The surface this binder covers is a largely hydrophobic stretch of helices on a DUF1440 domain-containing protein from Rhodothermales, where leucines, valines and alanines lie among two tryptophans and a few polar side chains. The binder is a three-helix miniprotein of 69 residues.

Target sequence: MSSSNPSAHLQPSIWKGALAGLIGGLVGTVVKSQAEPILQNLGERWFPPTHAQKERPGADVQGHPDRMPPSYMAQGATDLVGVTLSRDEKLEAQNAIHWTFGTSAGVAYGVLAEVTDAEVGFGIPAAAALFAATHGTTLPAAGLQASPRDMPTAWWVWEFGSHLVYGLTVDLVRRGVRTALG

Starting binder: KLTDDQVESIARALVDIVKKNDGDGPDGPAAALFDVSKVVFTVIFSKPDYTPDDALKLAEALLKLAKDN

Backbone model:
């Protein structure tokens, strides 16, 4: 069976791992952003949610973008200093949080892949763990998202599915970049 | 939409961040993560017209700069 980690023949390098992960995170965030609405449309065709289900916090990225966890996170952070964000300001902050998280998670993954076997499974286990640690636990516990138990099946198709697309993309791009860096 | 000069400037800052924190033990990766996050947040928040094409240009510039050093 062929090696799943082309960098296995290279000396470990934290900066090369971080940079490969950074590039992977940038590209992975682009791909996830393109895949997510496609997956939402497909998942909702296969498993139509009710209107009430789509009104839940986090359940409808295209119809209620201002109810997504990063929008609530931005408003929650500014509430601590007594500032109320407009809808447009929440969406701007959500965009900044989205790219920052996607890039930063890529950096962290690139470093981990450099020093561990974290890349086993082409980034899928890492993406599933990330989803479980965020959308599965901390986001609902912080009140930023409805409980996964209350989410429609379509939400699992697009939110969970888009994280798997992200993880696969990050790992494939990281591998290519790491090889190019030597 | 970022200009070519902006893409180059951001890419240089990010490469410098990851290289500066190389080999410093466990604190280096944490510092790199924090400083990368700060740059990315600042750029995106100050440039709400940032596009996926800008991200791909940035990725290309990062790779080129890293290979040149």
């Amino acid at each position: 069976m062929s090696s799943s980690n082309p960098s296995a023949h290279l000396q470990p390098s934290i900066w090369k791992g971080a940079l490969a992960g950074l590039i992977g995170g940038l590209v992975g965030t682009v791909v996830k952003s393109q895949a997510e609405p496609i997956l939402q449309n497909l998942g909702e065709r296969w498993f139509p949610p009710t209107h009430a289900q789509k009104e839940r916090p986090g359940a409808d990225v295209q119809g209620h973008p201002d109810r997504m966890p990063p929008s609530y996170m931005a408003q929650g952070a500014t509430d601590l200093v007594g500032v109320t964000l407009s809808r447009d300001e929440k969406l701007e902050a959500q965009n900044a949080i989205h790219w920052t998280f996607g890039t930063s998670a890529g950096v962290a993954y690139g470093v981990l892949a450099e020093v561990t076997d974290a890349e086993v499974g082409f980034g899928i286990p890492a993406a599933a763990a990330l989803f479980a640690a965020t959308h599965g636990t901390t986001l609902p516990a912080a009140g930023l998202q409805a409980s996964p138990r209350d989410m429609p099946t379509a939400w699992w198709v697009w939110e969970f599915g888009s994280h798997l697309v992200y993880g696969l993309t990050v790992d494939l791009v990281r591998r290519g970049v790491r090889t190019a860096l030597g | 939409k970022l200009t070519d000069d902006q893409v180059e400037s951001i890419a240089r800052a990010l490469v410098d961040i990851v290289k500066k924190n190389d080999g410093d033990g466990p604190d280096g990766p944490a510092a790199a993560l924090f400083d990368v996050s700060k740059v990315v947040f600042t750029v995106i928040f100050s440039k709400p017209d940032y596009t996926p094409d800008d991200a791909l240009k940035l990725a290309e510039a990062l790779l080129k700069l890293a290979k040149d050093n």

Every structure and binding effect here is computed, and only experiments could confirm them. Each candidate is compared with the working design, meaning the best so far, and every swap is made in the binder.

Problem: Is the starting binder improved by p.Lys19Val and p.Val40His?

Solution: It appears not; predicted binding worsens. In helix 1, valine at 19 keeps the lysine's contact with target Trp15. In helix 2, Val40 nestles against target Trp99, Thr100 and Thr103, whereas histidine only grazes them. A polar ring may fit this spot poorly, though either swap could contribute to the loss.

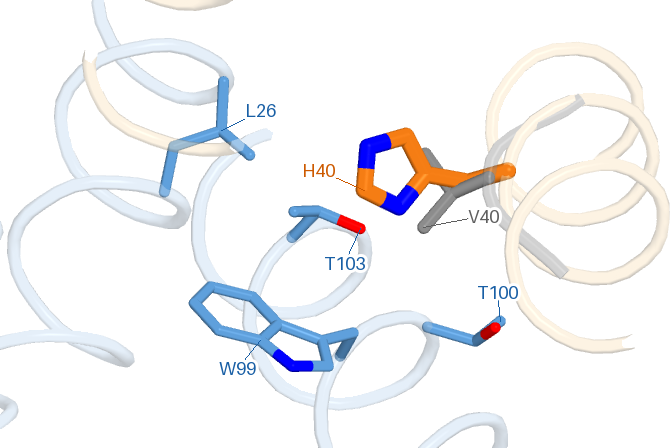
The swap p.Val40His, with the old side chain gray, the new one orange, and target Leu26, Trp99, Thr100 and Thr103 blue. Here and below, any dashes link polar atoms that lie close in one sampled model; some don't hold up in repeat predictions, and the text doesn't count them.

Problem: What is the net effect on binding of p.Leu14Trp with p.Leu63Val?

Solution: A large predicted loss. Leu14 in helix 1 rests on target Leu22, while Leu63 in helix 3 brushes target Ile23, Val177, Ala180 and Leu181. This candidate cannot be placed reliably on the target, so crowding by the bulky tryptophan is only a guess.

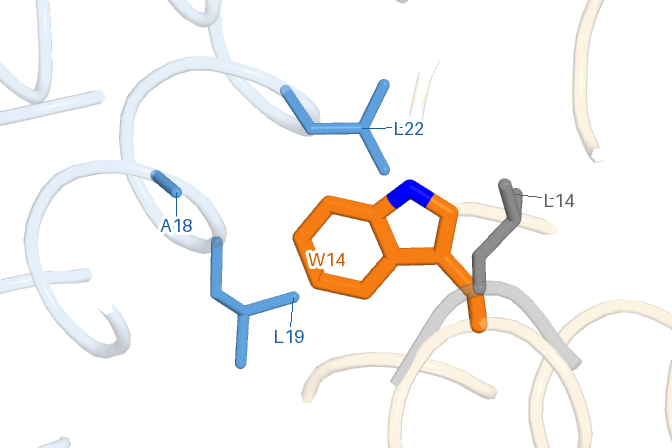
The swap p.Leu14Trp beside target Ala18, Leu19 and Leu22.

Problem: If we introduce p.Val18Met and p.Pro48Arg, should we expect the binder to improve?

Solution: No, expect a steep decline. Methionine at 18 keeps helix 1 against target Ala18 and Leu19 and also reaches target Leu22. In the loop after helix 2, Pro48 leans on target Glu92, which arginine merely skims despite its opposite charge. Binder Val40 also loses target Trp99. Giving up proline's rigidity may loosen this region, or methionine may be too long for its site.

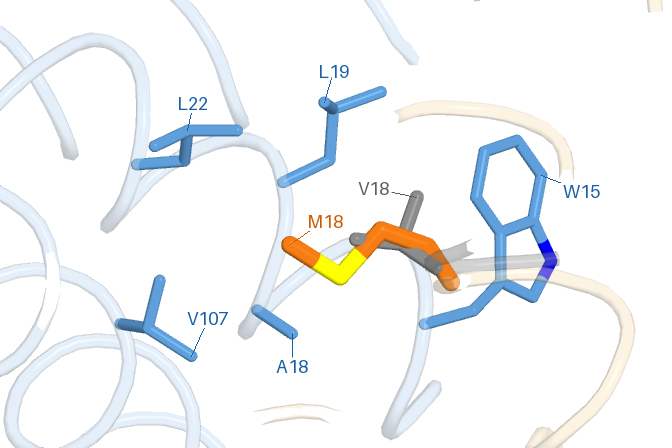
The swap p.Val18Met among target Trp15, Ala18, Leu19, Leu22 and Val107.

Problem: Do p.Pro52Ala and p.Ala66Leu damage binding to the target?

Solution: They do; modelled binding suffers badly. Pro52 and Ala66 sit at opposite ends of helix 3, against target Val30 and Leu19 respectively. No trustworthy arrangement emerges for the candidate. Proline may help start the helix, and leucine may need more room than position 66 offers.

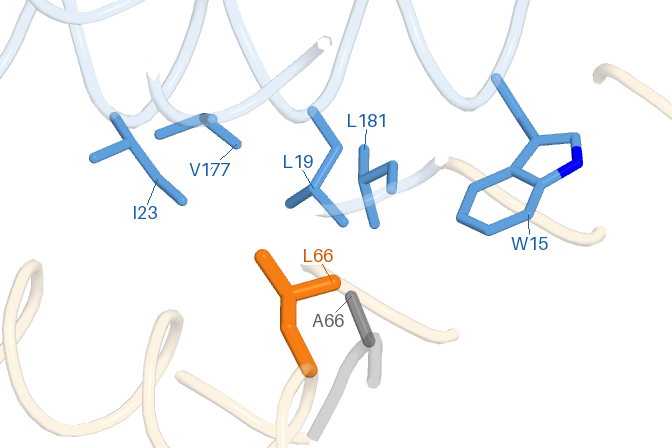
The swap p.Ala66Leu with target Trp15, Leu19, Ile23, Val177 and Leu181.

Problem: Does the candidate with p.Leu62Asp and p.Leu63Gln represent an improvement?

Solution: No, a severe predicted regression. Leu62 in helix 3 fits among target Leu19, Leu22 and Ile23, with binder Leu63 at the fringe. The new contacts are too uncertain to read, but burying a charged aspartate among hydrocarbon side chains is generally costly and is a likely cause.

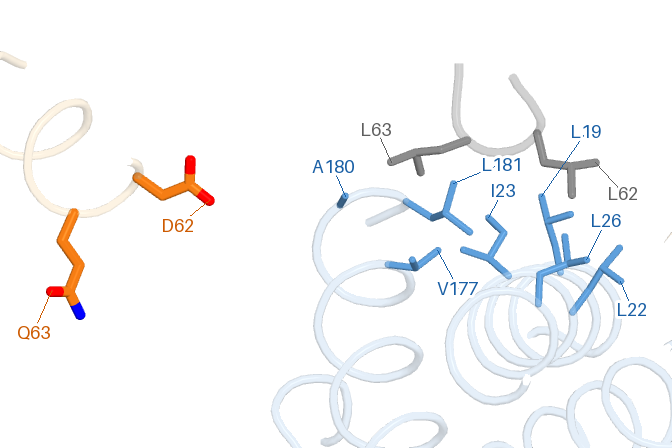
The swaps p.Leu62Asp and p.Leu63Gln, laid onto the earlier design's pose, near target Leu19, Leu22, Ile23 and Leu26.

Problem: Do p.Phe41Leu and p.Phe45Ile compromise binding relative to the working design?

Solution: Yes, they are predicted to. In helix 2, Phe41 covers target Ala96 and Thr100, with a backbone hydrogen bond to the latter, and Phe45 covers target Ala93 and Ala96. Both replacements make only glancing contact. Broad rings plausibly span these small target residues better than branched chains do.

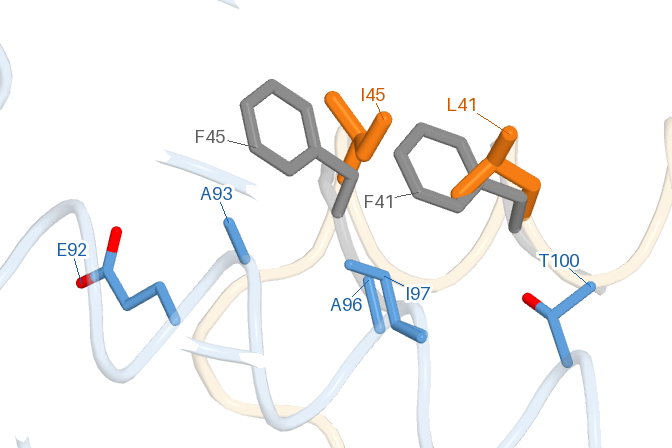
The swaps p.Phe41Leu and p.Phe45Ile facing target Ala93, Ala96, Ile97 and Thr100.

Problem: Is the binder improved by p.Pro52Ile and p.Leu56Ile?

Solution: It appears not; computed binding worsens sharply. Both original residues hold helix 3 against target Val30. Ile52 keeps that contact and adds target Gln34, but Ile56 has no lasting contact. Isoleucine branches closer to the backbone than leucine, which may spoil the reach from 56, and losing the proline may matter too.

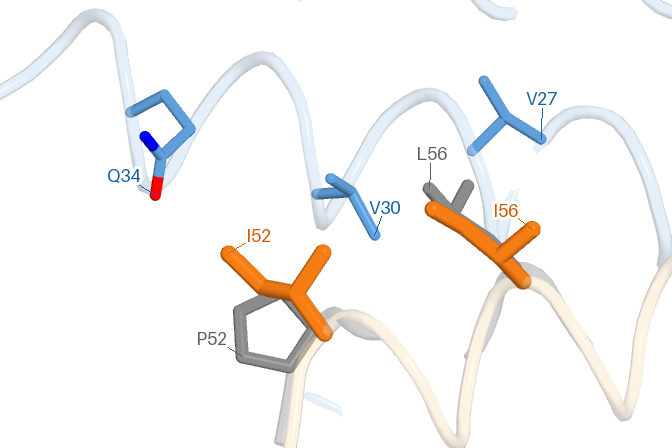
The swaps p.Pro52Ile and p.Leu56Ile with target Val27, Val30 and Gln34.

Problem: What is the net effect of giving the working design p.Phe41Thr and p.Ala66Val?

Solution: A heavy loss in predicted binding. The ring over target Ala96 and Thr100 is gone, and the alanine against target Leu19 becomes bulkier and less suited to a helix. Either could be responsible, and there is no dependable model of the complex to consult.

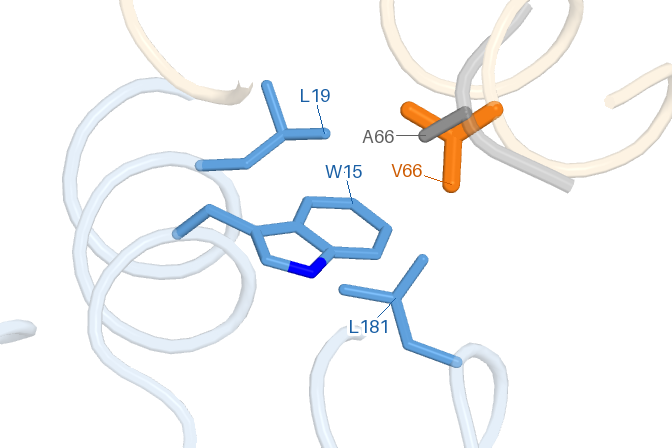
The swap p.Ala66Val near target Trp15, Leu19 and Leu181.

Problem: Should we expect improvement from p.Phe41Gln and p.Ile44Thr?

Solution: No, expect a decline. Gln41 hardly reaches target Thr100 and lets go of target Ala96. One helical turn along, Thr44 retains target Ala96 and Trp99 but lacks isoleucine's contact with target Asn95. Smaller, more polar side chains probably bury less of this surface.

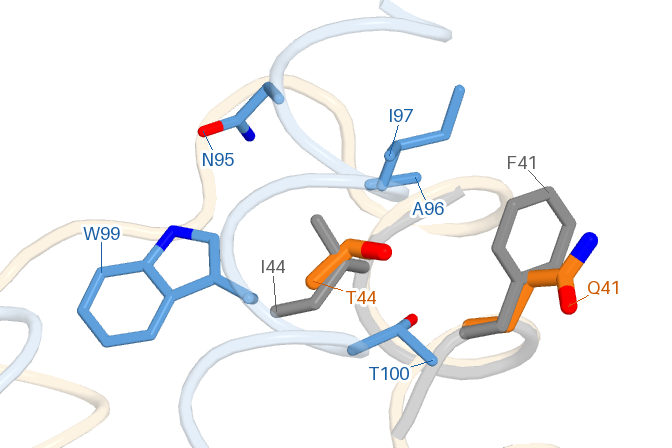
The swaps p.Phe41Gln and p.Ile44Thr opposite target Asn95, Ala96, Trp99 and Thr100.

Problem: Is binding damaged by p.Val18Met with p.Phe45Thr?

Solution: It is; predicted binding suffers. Met18 again adds target Leu22, while Thr45 gives up target Ala93 and only brushes Ala96. The backbone hydrogen bond between binder Phe41 and target Thr100 also disappears. Helix 2 may be less well seated, although the methionine cannot be cleared of blame.

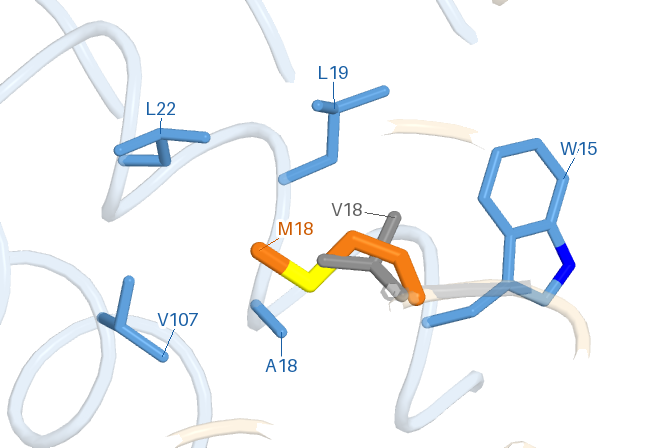
The swap p.Val18Met with target Trp15, Ala18, Leu19, Leu22 and Val107.

Problem: Does p.Leu33Ser together with p.Val36Leu represent an improvement?

Solution: No, a major computed regression. In helix 2, Leu33 lies against target Ser104 and Val107, which serine scarcely reaches. Leucine at 36 firms up valine's faint contacts with target Leu22 and Val107, but binder Phe41 loses its backbone hydrogen bond. The added packing seemingly cannot replace a large hydrophobic group at 33.

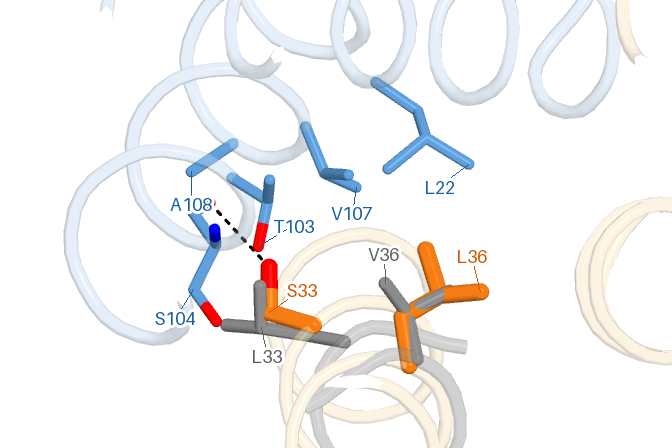
The swaps p.Leu33Ser and p.Val36Leu beside target Leu22, Ser104 and Val107.

Problem: Do p.Val40His and p.Leu58Met compromise binding?

Solution: Yes, modelled binding weakens. His40 hydrogen-bonds to target Thr103 but gives up valine's packing against target Trp99 and Thr100. Met58 in helix 3 meets target Leu26 as leucine does. The binder's loop gains backbone hydrogen bonds to target Asn95, while its Phe41 loses target Ala96 and the bond to Thr100. New hydrogen bonds apparently need not repay lost packing.

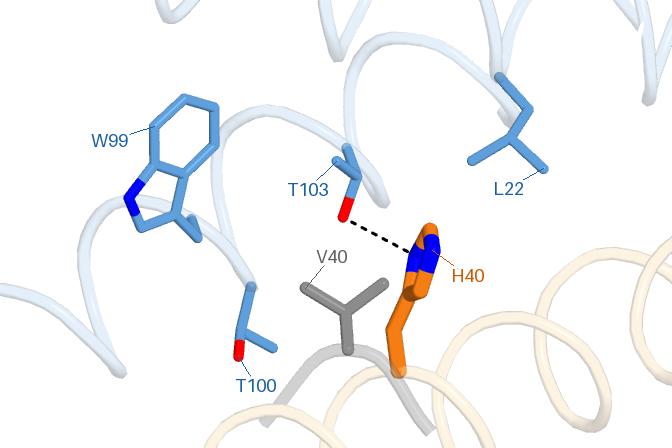
The swap p.Val40His among target Leu22, Trp99, Thr100 and Thr103.

Problem: Is the binder improved by p.Val40Met and p.Phe45Val?

Solution: It appears so; predicted binding strengthens. Met40 settles mainly on target Thr103, one of valine's three partners, and Val45 only skims target Ala96. Binder Ala59 in helix 3 now meets target Leu26. Flexible, nonpolar methionine may let the helices seat better, but the contacts do not clearly explain the gain, and neither swap can claim it alone. Both enter the working design.

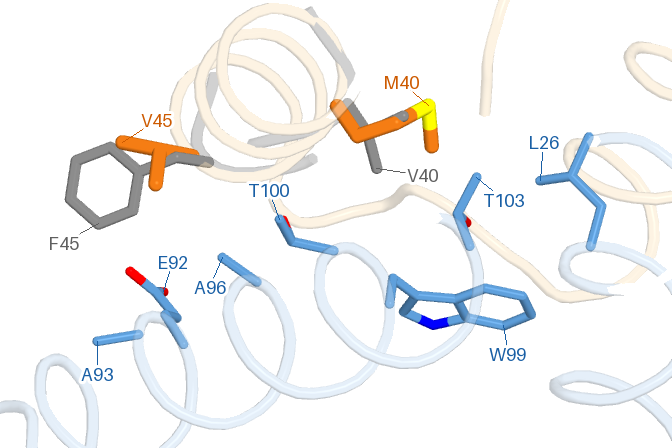
The swaps p.Val40Met and p.Phe45Val with target Leu26, Ala93, Ala96, Trp99, Thr100 and Thr103.

Problem: What is the net effect of p.Phe41Lys with p.Ile44Thr?

Solution: A large net loss in computed binding. Neither position keeps a stable hold on the patch around target Ala96, the binder shifts on the target, and its Pro29 parts from target Val111. A charge in place of the aromatic ring likely makes this patch unfavorable to bury.

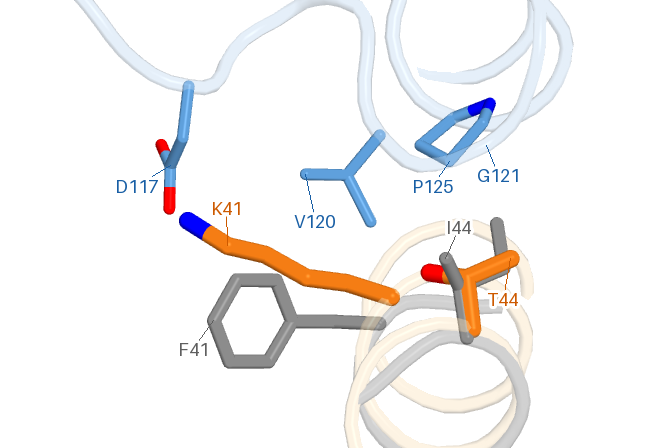
The swaps p.Phe41Lys and p.Ile44Thr, with the old binder laid onto the new pose, near target Asp117, Val120, Gly121 and Pro125.

Problem: If we introduce p.Gly23Ser and p.Thr51Ser, should we expect the binder to improve?

Solution: Yes, improvement is expected. Both lie in loops. Ser23 grazes target Ile14 just as glycine does, and Ser51 lightly meets target Trp99, where threonine has no consistent contact. Binder Pro52 now rests on that tryptophan, though binder Leu58 leaves target Leu26. These modest changes suggest an effect on loop shape, without showing which serine matters. The working design takes both.

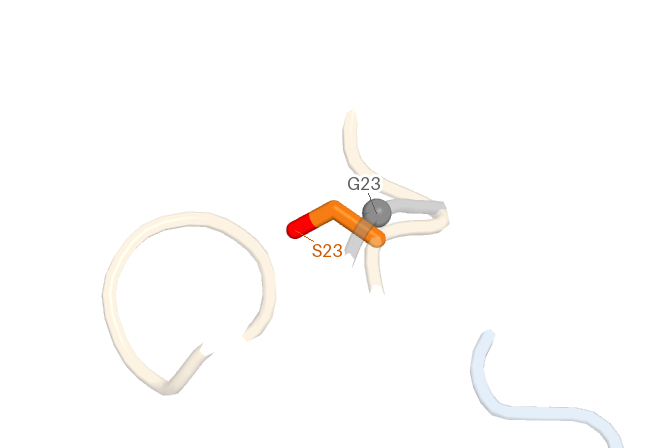
The swap p.Gly23Ser, with no target residue close enough to be drawn.

Problem: Do p.Val18Ala and p.Ser37Thr damage binding?

Solution: They do; predicted binding suffers greatly. Alanine at binder position 18 keeps target Leu19 but trades target Ala18 for Trp15. In helix 2, Thr37 touches target Ser104 without serine's hydrogen bond. Binder Asp22 also loses its bond to the backbone of target Trp15, and binder Met40 leaves target Thr103. Less bulk on one helix and more on the next may tilt the binder.

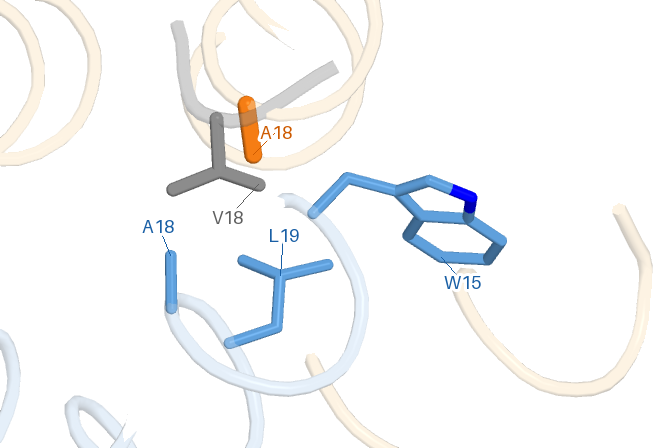
The swap p.Val18Ala beside target Trp15, Ala18 and Leu19.

Problem: Does the candidate with p.Leu33Phe and p.Ala66Gly represent an improvement?

Solution: No; modelled binding is about the same. Phe33 keeps target Ser104 and exchanges target Val107 and Ala108 for Phe101 and Ala105. Gly66 retains only a trace of alanine's contact with target Leu19. Both swaps may be tolerated, or their effects may cancel. Neither is kept.

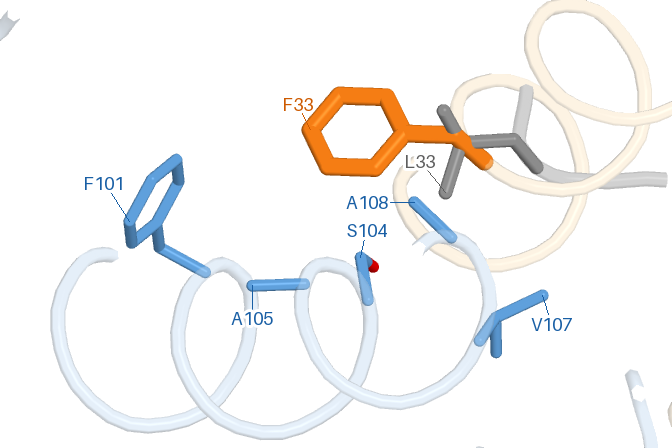
The swap p.Leu33Phe with target Phe101, Ser104, Ala105, Val107 and Ala108.

Problem: Do p.Ala32Ile and p.Asp35Glu compromise binding relative to the working design?

Solution: No, the candidate roughly matches it in predicted binding. Neither original helix 2 residue holds on to the target. Ile32 reaches target Ala18, while Glu35 keeps its charge and stays off the interface. The extra contact brings no evident benefit, and the working design stands.

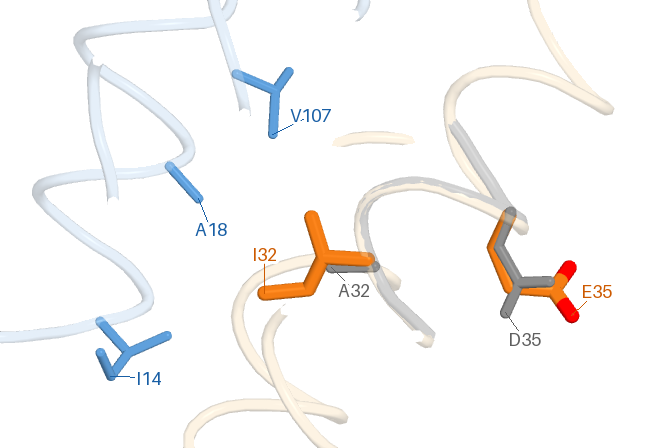
The swaps p.Ala32Ile and p.Asp35Glu near target Ile14, Ala18 and Val107.

The best design overall carries p.Gly23Ser, p.Val40Met, p.Phe45Val and p.Thr51Ser. It is predicted to bind better than the starting binder, through a confidently modelled interface.

Final binder: KLTDDQVESIARALVDIVKKNDSDGPDGPAAALFDVSKVMFTVIVSKPDYSPDDALKLAEALLKLAKDN

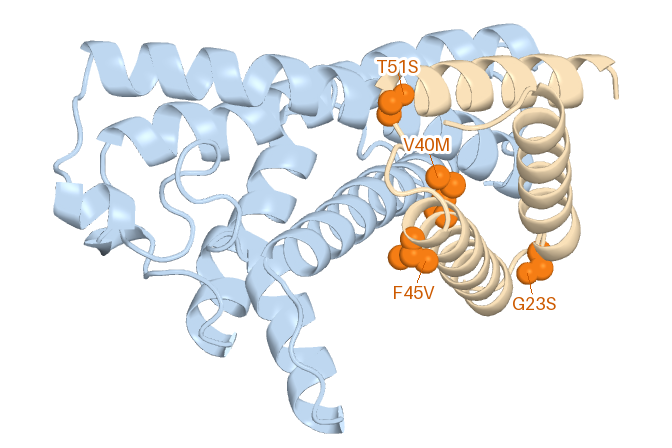
The whole final complex, with the target pale blue, the binder pale orange, and side chains that differ from the start as orange spheres.

What, then, does this target want? The predictions favor closely fitted hydrophobic side chains on all three binder helices, though paired swaps make each single-position lesson an inference. On helix 2, they favor aromatic Phe41 and nonpolar Ile44 over target Ala96, Trp99 and Thr100, a large hydrophobic residue at 33, and Ser37 bonded to target Ser104. Methionine at 40 does well alongside valine at 45, so a ring at 45 is dispensable.

On helices 1 and 3, the predictions favor Leu14, Val18 and Leu62 around target Leu19 and Leu22, Pro52 and Leu56 on target Val30, and a small residue at 66. In the binder's loops, they favor keeping Pro48 and the hydrogen bond from Asp22, with serines at 23 and 51. They argue against charged or polar residues at 33, 41 and 62, histidine at 40, added bulk at 14 or 66, and buying a new contact at the expense of established packing.